Fitting a nanobody to a NIPSNAP domain

How does a binder grip a surface where charged and oily groups sit side by side? Our target, a NIPSNAP domain-containing protein from Roseobacteraceae, offers acid-rich helices beside a strand bearing arginines and a tryptophan. Covering such a site displaces water, so buried polar groups need new partners.

Target sequence: MITCFLKYEIDPAKVADFEIYAKAWIHNINCMGGTHHGYWLPSEGPSDLAWCAFSFPSLADYETYRVEMETDPGCIAAYDHSERTKCIRRWDRHFTRPVLTGESPADLGLM

Starting nanobody: QVQLQESGGGLVQAGGSLRLSCAASGSDLSIYVMGWYRQAPGKLRELVAAIGSAGRTNYADSVKGRFTISRDNAKNTVYLQMNSLKAEDTAVYYCNAADIDGSTYYSYWGQGTQVTVSS

Modelled complex:
């Protein structure tokens, strides 16, 4: 399993437009073989930073999604929305191996 | 940076055909999702056709079966073959290149070419 984290630099005057973009992408990823973990929008702290994360079972599944998203009508609609509104200034993404479950220190053999 | 130039627009009779071309300079188009969009006066810009980096295509319902998008990466050019043209196809047609690499957010637009379909 791989998890992609994205950091967005957004226009603080356009957070509502970014929220529309985010809701569309949660749907799109969940429909295209991924698991979307959600978006985190500005609340306290910097007014122009947002994050999201999503996972795929493998890099191969991610690559299949990447080819399909290029021409998927829902993905194109979300892209066109961001182009019209200019709500996103840039983004960075990082691929990671997730650790999603915890265990007691005793069960981990630390005690 | 990518510069896009459309050509092939003009006046055509209903039922006729046109072929639009979009030539790129400044960068290799092979990594971009290429698209044709159109905008009629008083309307929002709408997608007409898209072609992915692997050649997969998508068409607006209003043009399916009549329009064909293609790309020639060796010539750095994208085409739109428009057949069986109708008056409602009258619009300015724009070429778009979208860089969907997750490290940067870029898209590039041409200046547009007018297509006018007379009855």
């Amino acid at each position: 399993m791989i998890t992609c984290f994205l950091k967005y630099e957004i226009d603080p005057a356009k957070v509502a437009d970014f929220e529309i973009y985010a809701k569309a992408w949660i749907h799109n990823i969940n429909c295209m073989g991924g698991t979307h973990h959600g978006y985190w929008l500005p609340s306290e702290g910097p007014s122009d930073l947002a994050w999201c994360a999503f996972s795929f079972p493998s890099l191969a599944d991610y690559e299949t999604y990447r080819v399909e998203m290029e021409t998927d009508p829902g993905c194109i609609a979300a892209y066109d929305h961001s182009e019209r509104t200019k709500c996103i200034r840039r983004w960075d993404r990082h691929f990671t191996r997730p650790v999603l479950t915890g265990e007691s220190p005793a069960d981990l053999g630390l005690m | 940076q990518v510069q896009l130039q459309e050509s092939g627009g003009g006046l055509v009779q209903a039922g006729g055909s046109l072929r639009l071309s979009c030539a790129a300079s400044g960068s290799d188009l092979s990594i971009y999702v290429m698209g044709w969009y159109r905008q009629a006066p008083g309307k929002l810009r709408e997608l007409v056709a898209a072609i992915g980096s692997a050649g997969r295509t998508n068409y607006a319902d209003s043009v399916k079966g009549r329009f064909t998008i293609s790309r020639d990466n060796a010539k750095n050019t994208v085409y739109l073959q428009m057949n069986s043209l109708k008056a409602e196809d009258t619009a300015v047609y724009y070429c778009n290149a979208a860089d969907i690499d997750g490290s940067t957010y870029y898209s590039y637009w041409g200046q547009g070419t007018q297509v006018t379909v007379s009855s």

Numbering runs sequentially along each chain, without an antibody scheme. All structures and binding effects are computed, not measured, and may be mistaken. Mutations are always in the binder, and each variant is compared with the current lead, initially the starting nanobody.

What does L29I/V33T/G102D do? In CDR1, Leu29 has no steady contact and Val33 rests on target Glu70. In CDR3, Gly102 makes a backbone hydrogen bond to target Trp91.

Prediction: binding is essentially unchanged, and the starting design stays. Thr33 only grazes Glu70, while Asp102 keeps the Trp91 bond, which needs no particular side chain.

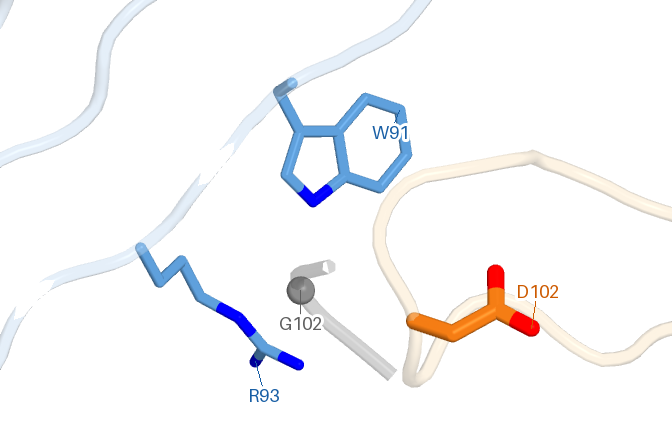
G102D near target Trp91 and Arg93, with the old side chain gray, the new one orange and target residues blue. Only one of the repeated predictions is pictured each time, with dashes for its possible hydrogen bonds; the description keeps to bonds found in a majority of the models.

How does A50E/T57V fare in CDR2? Ala50 lightly touches target Thr71 and Ile76, and Thr57 brushes Thr71.

Prediction: it ranks lower, with no reliable pose. A charged glutamate may be hard to bury against these uncharged residues, though the mutations are not separated.

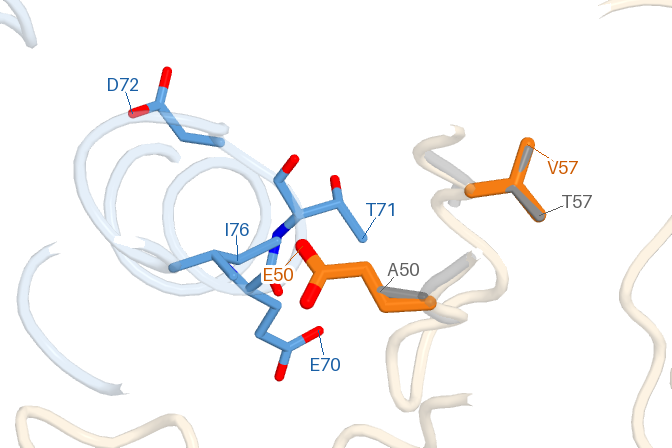
A50E/T57V laid onto the earlier pose, near target Glu70, Thr71, Asp72 and Ile76.

What about S53V/I100H? Ser53 hydrogen-bonds to target Glu70 through backbone and side chain, while Ile100 packs against target Met69 and Glu70.

Prediction: affinity falls, and the binder's placement becomes uncertain. Valine lacks the bonding hydroxyl and histidine is more polar than isoleucine, so either could contribute.

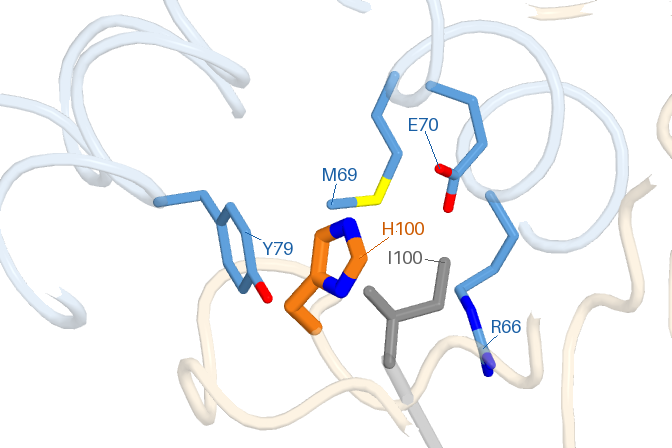
I100H among target Arg66, Met69, Glu70 and Tyr79.

What follows from G52F/D101N/Y105H? Gly52 skims target Glu70 and Thr71, Asp101 forms a salt bridge with target Arg93, and Tyr105 grazes Trp91.

Prediction: the variant ranks worse and finds no dependable pose. Asparagine gives up the charge, and phenylalanine may crowd the helix where glycine fits.

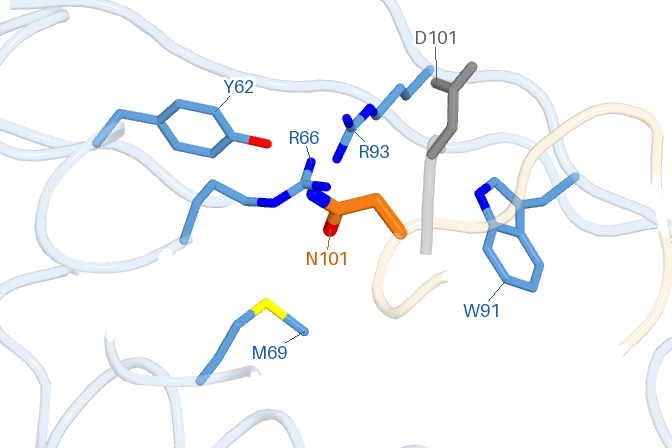
D101N laid onto the earlier pose, near target Arg66, Trp91 and Arg93.

How does A50P/I100V compare? Ala50 is just within reach of target Thr71 and Ile76, and Ile100 lies on Met69 and Glu70.

Prediction: binding is greatly improved, making this the current lead. Pro50 packs on Thr71 and Ile76, and Val100 settles on target Tyr79. Binder Ser103 gains a backbone-to-backbone hydrogen bond with Trp91, and binder Asn58 bonds to the Thr71 backbone. Both compact nonpolar side chains probably fit more snugly, though their shares are unknown.

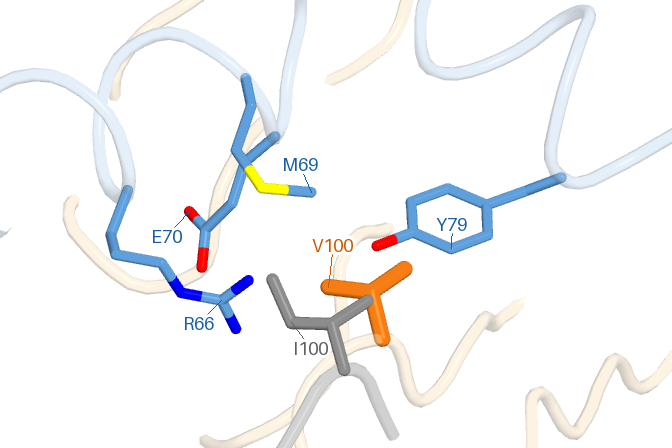
I100V among target Arg66, Met69, Glu70 and Tyr79.

What happens with V33T/G102S/T104G? Val33 contacts target Glu70, Gly102 bonds to Trp91, and Thr104 skims the target from Arg89 to Trp91.

Prediction: affinity falls sharply. Thr33 still meets Glu70, but binder positions 102 and 103 lose their Trp91 bonds, suggesting that the loop loosens from the strand.

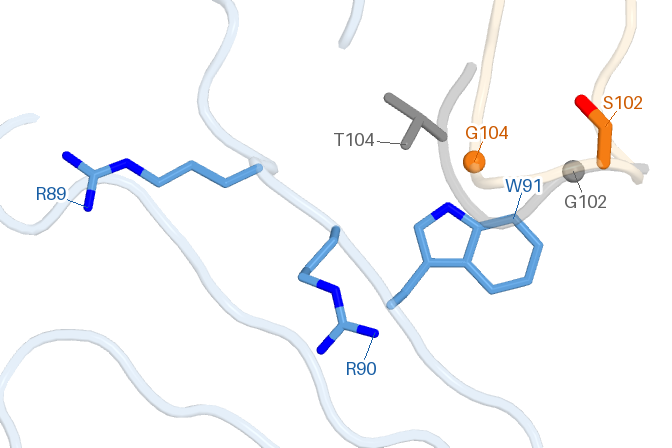
T104G/G102S beside target Arg89, Arg90 and Trp91.

And G102S/S103T/Y105L? Gly102 and Ser103 hold target Trp91 through their backbones, while Tyr105 now packs on target Tyr79, Glu83 and Trp91.

Prediction: it ranks about level, so the current lead stays. Both backbone bonds survive, and Leu105 packs on target Tyr79, Ile88 and Trp91, apparently an adequate substitute for the ring. Serine at 102 is evidently not always disruptive.

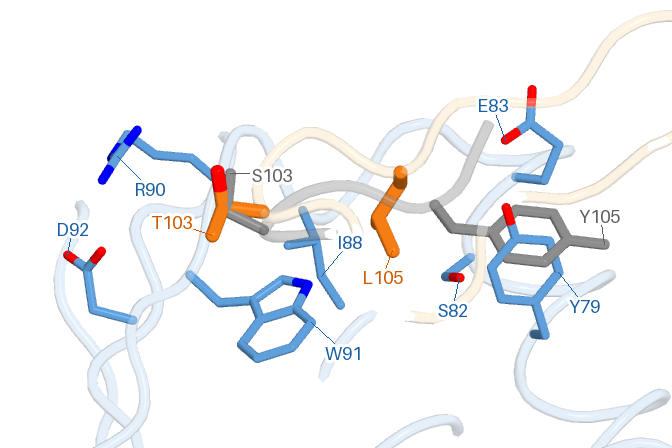
Y105L/S103T near target Tyr79, Glu83, Ile88 and Trp91.

Where does S53R/D101R/Y105T land? Ser53 bonds to target Glu70, and Tyr105 lies against Tyr79, Glu83 and Trp91. In the current lead, Asp101 pairs with target Arg66 and bonds to Arg93, but sits near the like-charged Glu70.

Prediction: binding is roughly unchanged, and the mutations are dropped. Arg53 forms a salt bridge with Glu70 but approaches the positive Arg66. Arg101 makes little contact, and Thr105 keeps Tyr79 and Trp91. Gains and losses may cancel.

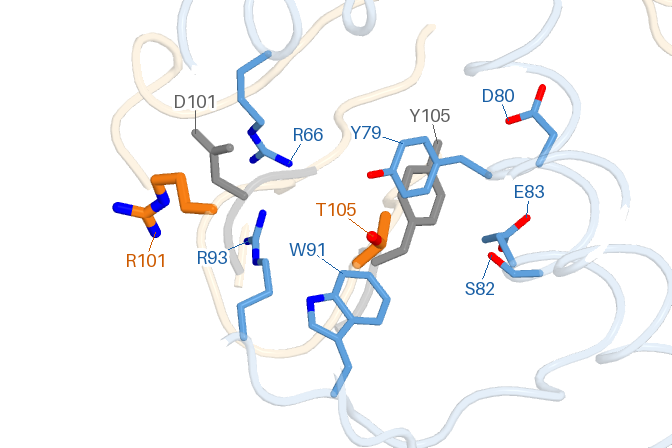
Y105T/D101R near target Arg66, Tyr79, Glu83, Trp91 and Arg93.

What of V33T/G102S/T104R? Again Val33 touches target Glu70, Gly102 bonds to Trp91, and Thr104 brushes the strand.

Prediction: it ranks far lower. Ser102 loses the bond and Arg104 finds no steady partner. V33T and G102S recur from the earlier large drop, yet each also appears in a neutral variant, so their combination or context may matter.

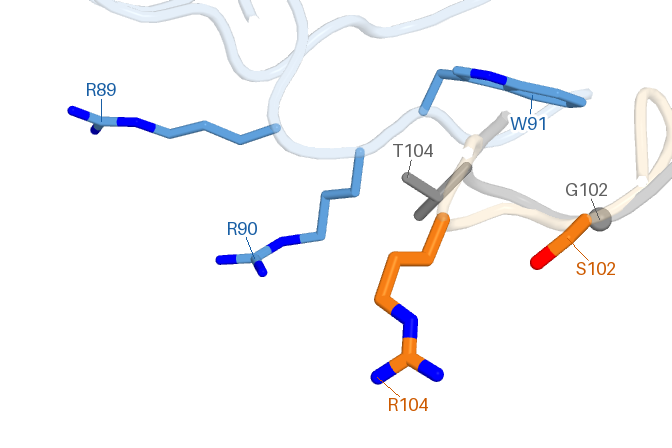
G102S/T104R beside target Arg89, Arg90 and Trp91.

What does R56D/T57H/V100F/S103L bring? Arg56 packs on target Val67 and Glu68, Thr57 grazes Thr71, Val100 rests on Tyr79, and Ser103 bonds to Trp91.

Prediction: binding is reduced. Phe100 reaches target Met69, Glu70 and Tyr79, and Leu103 adds packing on Arg90, but Asp56 makes only glancing contact. Bringing another acid to an acidic helix may outweigh the extra packing.

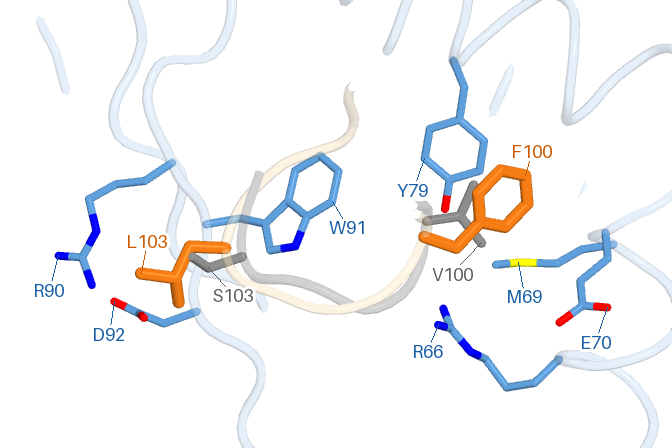
V100F/S103L near target Met69, Glu70, Tyr79, Arg90 and Trp91.

How about D101S/S103T? Asp101 engages target Arg66 and Arg93, and Ser103 pairs with the Trp91 backbone.

Prediction: the variant ranks worse. Ser101 only brushes Arg93, and Thr103 has no steady contact. Since Thr103 keeps its bond in an earlier variant, the loop's overall placement may be responsible.

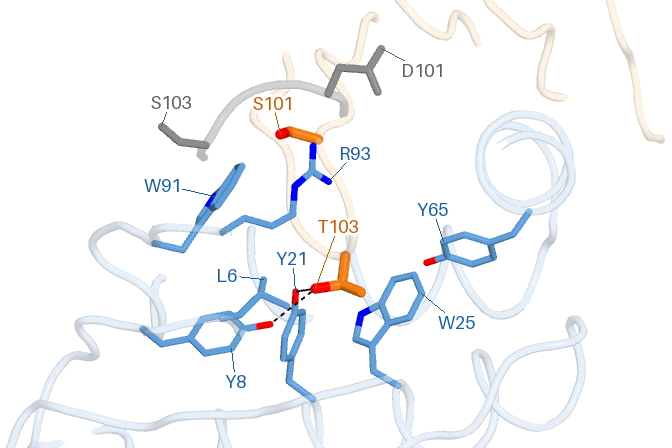
S103T/D101S with the old binder laid onto the new pose, near target Tyr21, Trp25, Trp91 and Arg93.

What comes of P50G/I51V/S53D/A54S? Pro50 packs on target Thr71 and Ile76, Ser53 bonds to Glu70, and Ile51 and Ala54 skim Thr71 and Glu70, respectively.

Prediction: affinity drops steeply, with no trustworthy pose. Glycine removes the proline's packing surface and aspartate faces a glutamate, both plausible costs.

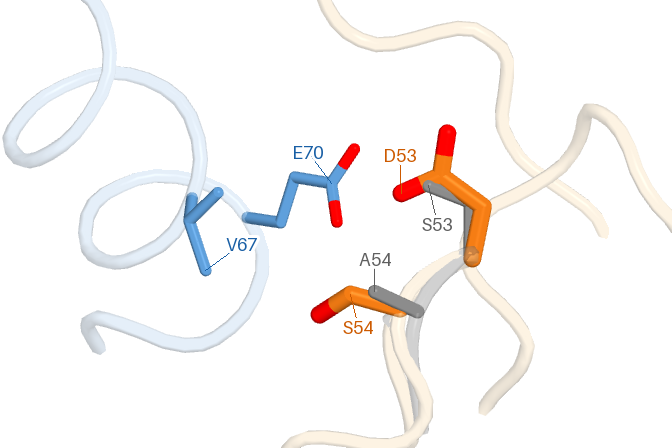
S53D/A54S laid onto the earlier pose, beside target Val67 and Glu70.

How does the site respond to G52H/G102Y/T104Y? Gly52 lies by target Glu70 and Thr71, Gly102 bonds to Trp91, and Thr104 grazes the strand.

Prediction: it ranks much worse, and no convincing pose emerges. The new rings may be too bulky for loops lying this close to the target.

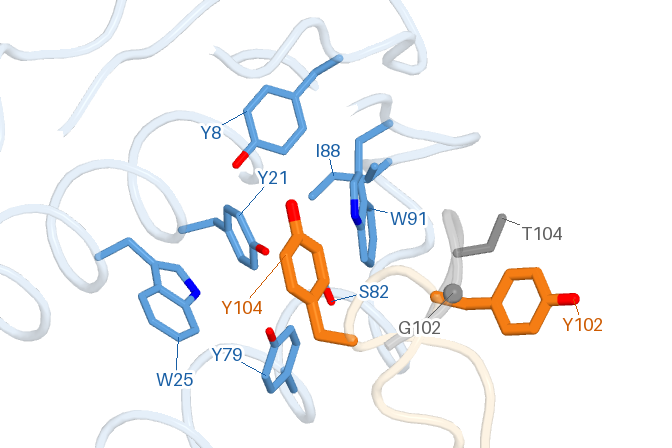
T104Y/G102Y laid onto the earlier pose, near target Tyr21, Trp25, Tyr79 and Trp91.

And G52Y/Y105A? Gly52 skims target Glu70 and Thr71, while Tyr105 covers Tyr79, Glu83 and Trp91.

Prediction: binding is greatly reduced, and the pose is unresolved. Alanine offers little packing surface, and every ring tried at 52 accompanies an uncertain pose, suggesting a lack of room.

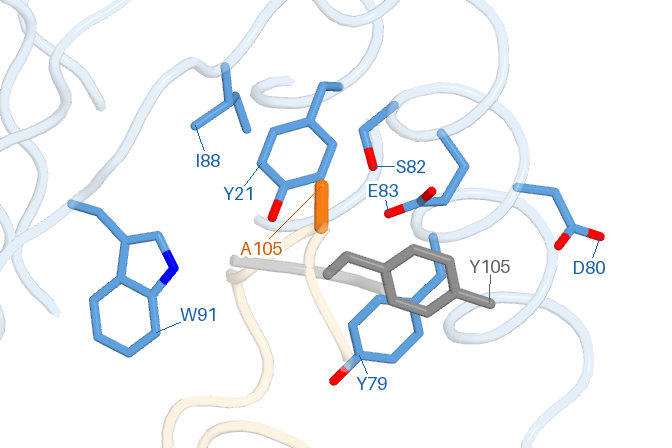
Y105A near target Tyr79, Glu83, Ile88 and Trp91.

What does A54L/D101S/G102S/T104G do? Ala54 grazes target Glu70, Asp101 engages Arg66 and Arg93, Gly102 bonds to Trp91, and Thr104 brushes the strand.

Prediction: it ranks higher and becomes the current lead. Leu54 packs on target Val67, Ser101 makes backbone bonds to Trp91 and Arg93, and Ser102 bonds to Trp91. The CDR3 mutations all appear in lower-ranked variants too, so the new hydrophobic contact or this particular combination may explain the gain.

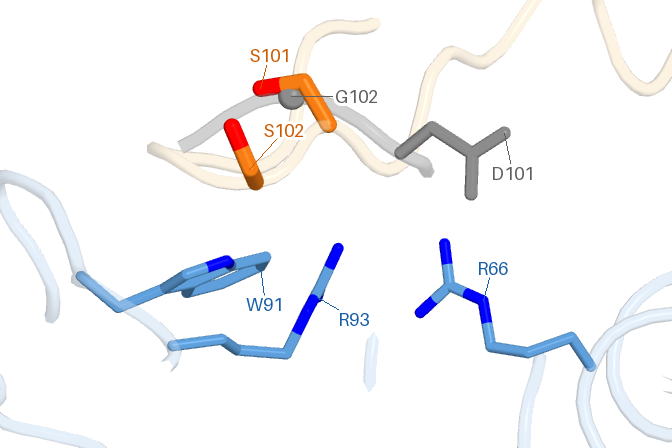
D101S/G102S beside target Arg66, Trp91 and Arg93.

What about I31G/A98K/Y105L? Ile31 and Ala98 have no steady contacts, and Tyr105 packs on target Tyr79, Glu83 and Trp91.

Prediction: affinity rises, and these mutations are carried forward. Lys98 forms a salt bridge with target Asp80, Leu105 meets target Ile88 and Arg89, and Gly31 makes no steady contact. The new charge pair is the likeliest contributor, though it is not tested alone.

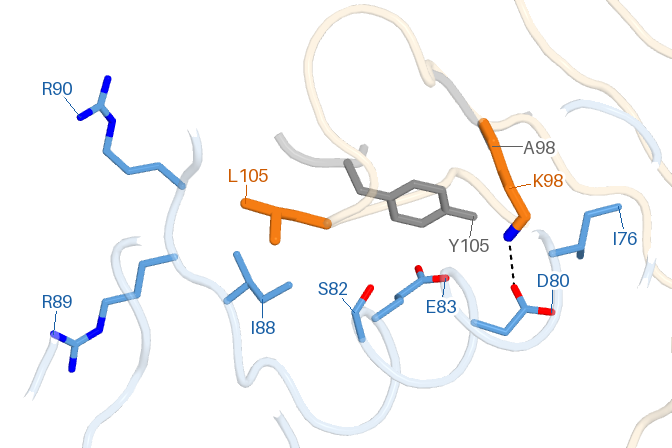
Y105L/A98K near target Asp80, Glu83, Ile88 and Arg89.

How does G52T/S103Q compare? Gly52 skims target Glu70 and Thr71, and Ser103 now only grazes Trp91.

Prediction: it ranks lower. Gln103 packs on target Tyr79 and Trp91 and bonds to Arg93, but binder Ser53 loses Glu70 and Leu54 loses Val67. Even threonine at 52 may be enough to displace CDR2.

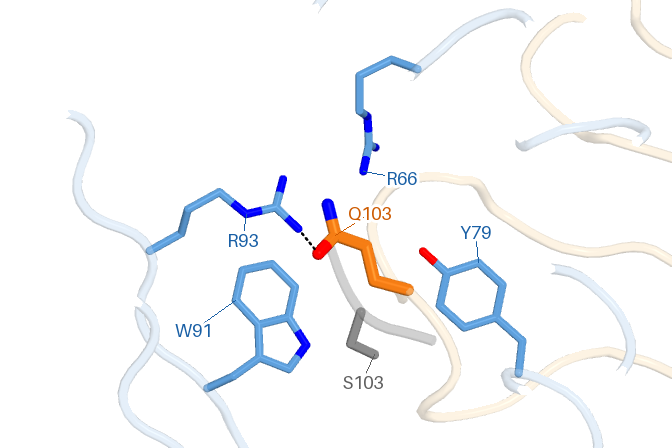
S103Q among target Arg66, Tyr79, Trp91 and Arg93.

What happens with D28T/V33H/S102G? Asp28 has no steady contact, Val33 rests on target Glu70, and Ser102 now merely brushes Trp91.

Prediction: binding is improved, giving a new current lead. His33 packs on Glu70 and hydrogen-bonds to its backbone, while Thr28 stays out of contact. Gly102 makes backbone bonds to Trp91 and Arg93, binder Val100 bonds to Arg93, and binder Ser103 bonds to target Asp92. Glycine's flexibility may help this loop settle, though the histidine could matter as much.

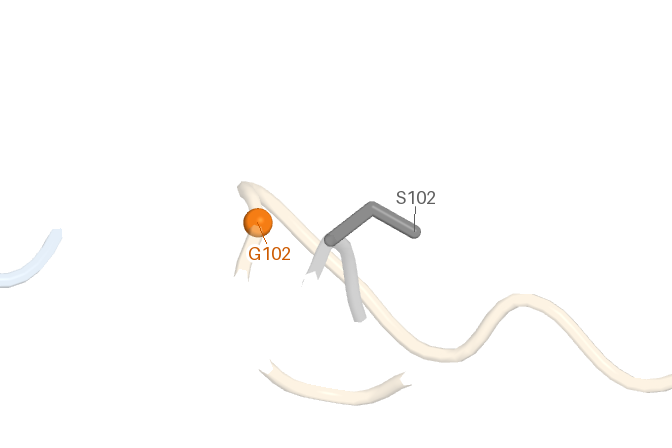
S102G, with no target residue close enough to be drawn.

What follows from H33S/S53D/S103E? His33 and Ser53 both bond to target Glu70, and Ser103 bonds to Trp91 and Asp92.

Prediction: affinity falls a long way. Ser33 keeps the Glu70 contacts, but Asp53 retains only its backbone bond and Glu103 merely grazes Trp91. Binder Val100 also loses Tyr79, Trp91 and Arg93. Repulsion of the new acids by Glu70 and Asp92 is a likely cause.

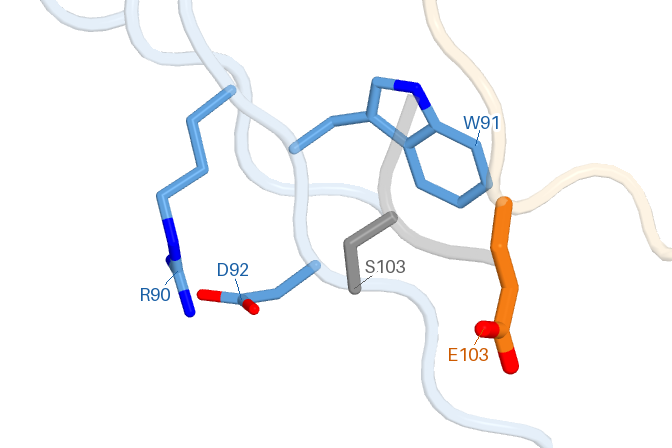
S103E beside target Arg90, Trp91 and Asp92.

The best design is the lead produced by D28T/V33H/S102G. It ranks far above the start, has a confidently modelled interface, and carries D28T/I31G/V33H/A50P/A54L/A98K/I100V/D101S/T104G/Y105L.

Final nanobody: QVQLQESGGGLVQAGGSLRLSCAASGSTLSGYHMGWYRQAPGKLRELVAPIGSLGRTNYADSVKGRFTISRDNAKNTVYLQMNSLKAEDTAVYYCNAKDVSGSGLYSYWGQGTQVTVSS

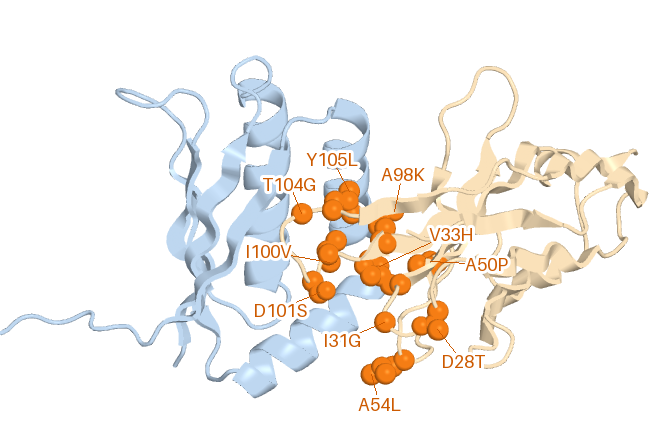
The final complex, target pale blue and binder pale orange, with side chains that differ from the start as orange spheres.

So what does this target want? Along its helices, the predictions favor nonpolar packing: binder Pro50 on target Thr71 and Ile76, Leu54 on Val67, and Val100 and Leu105 on Tyr79. They also favor partners for the target's acids: His33 and Ser53 at Glu70, Lys98 and framework Tyr37 at Asp80, and Ser107 and framework Trp109 at Glu83. Along the strand, they favor small residues at binder positions 101 to 103, whose backbones bond to target Trp91 and Arg93.

The predictions argue for keeping Gly52 and against adding acids at binder positions 50, 53, 56 and 103, or cutting position 105 down to alanine. Because the mutations come in groups, these preferences are inferences, and actual binding remains unknown.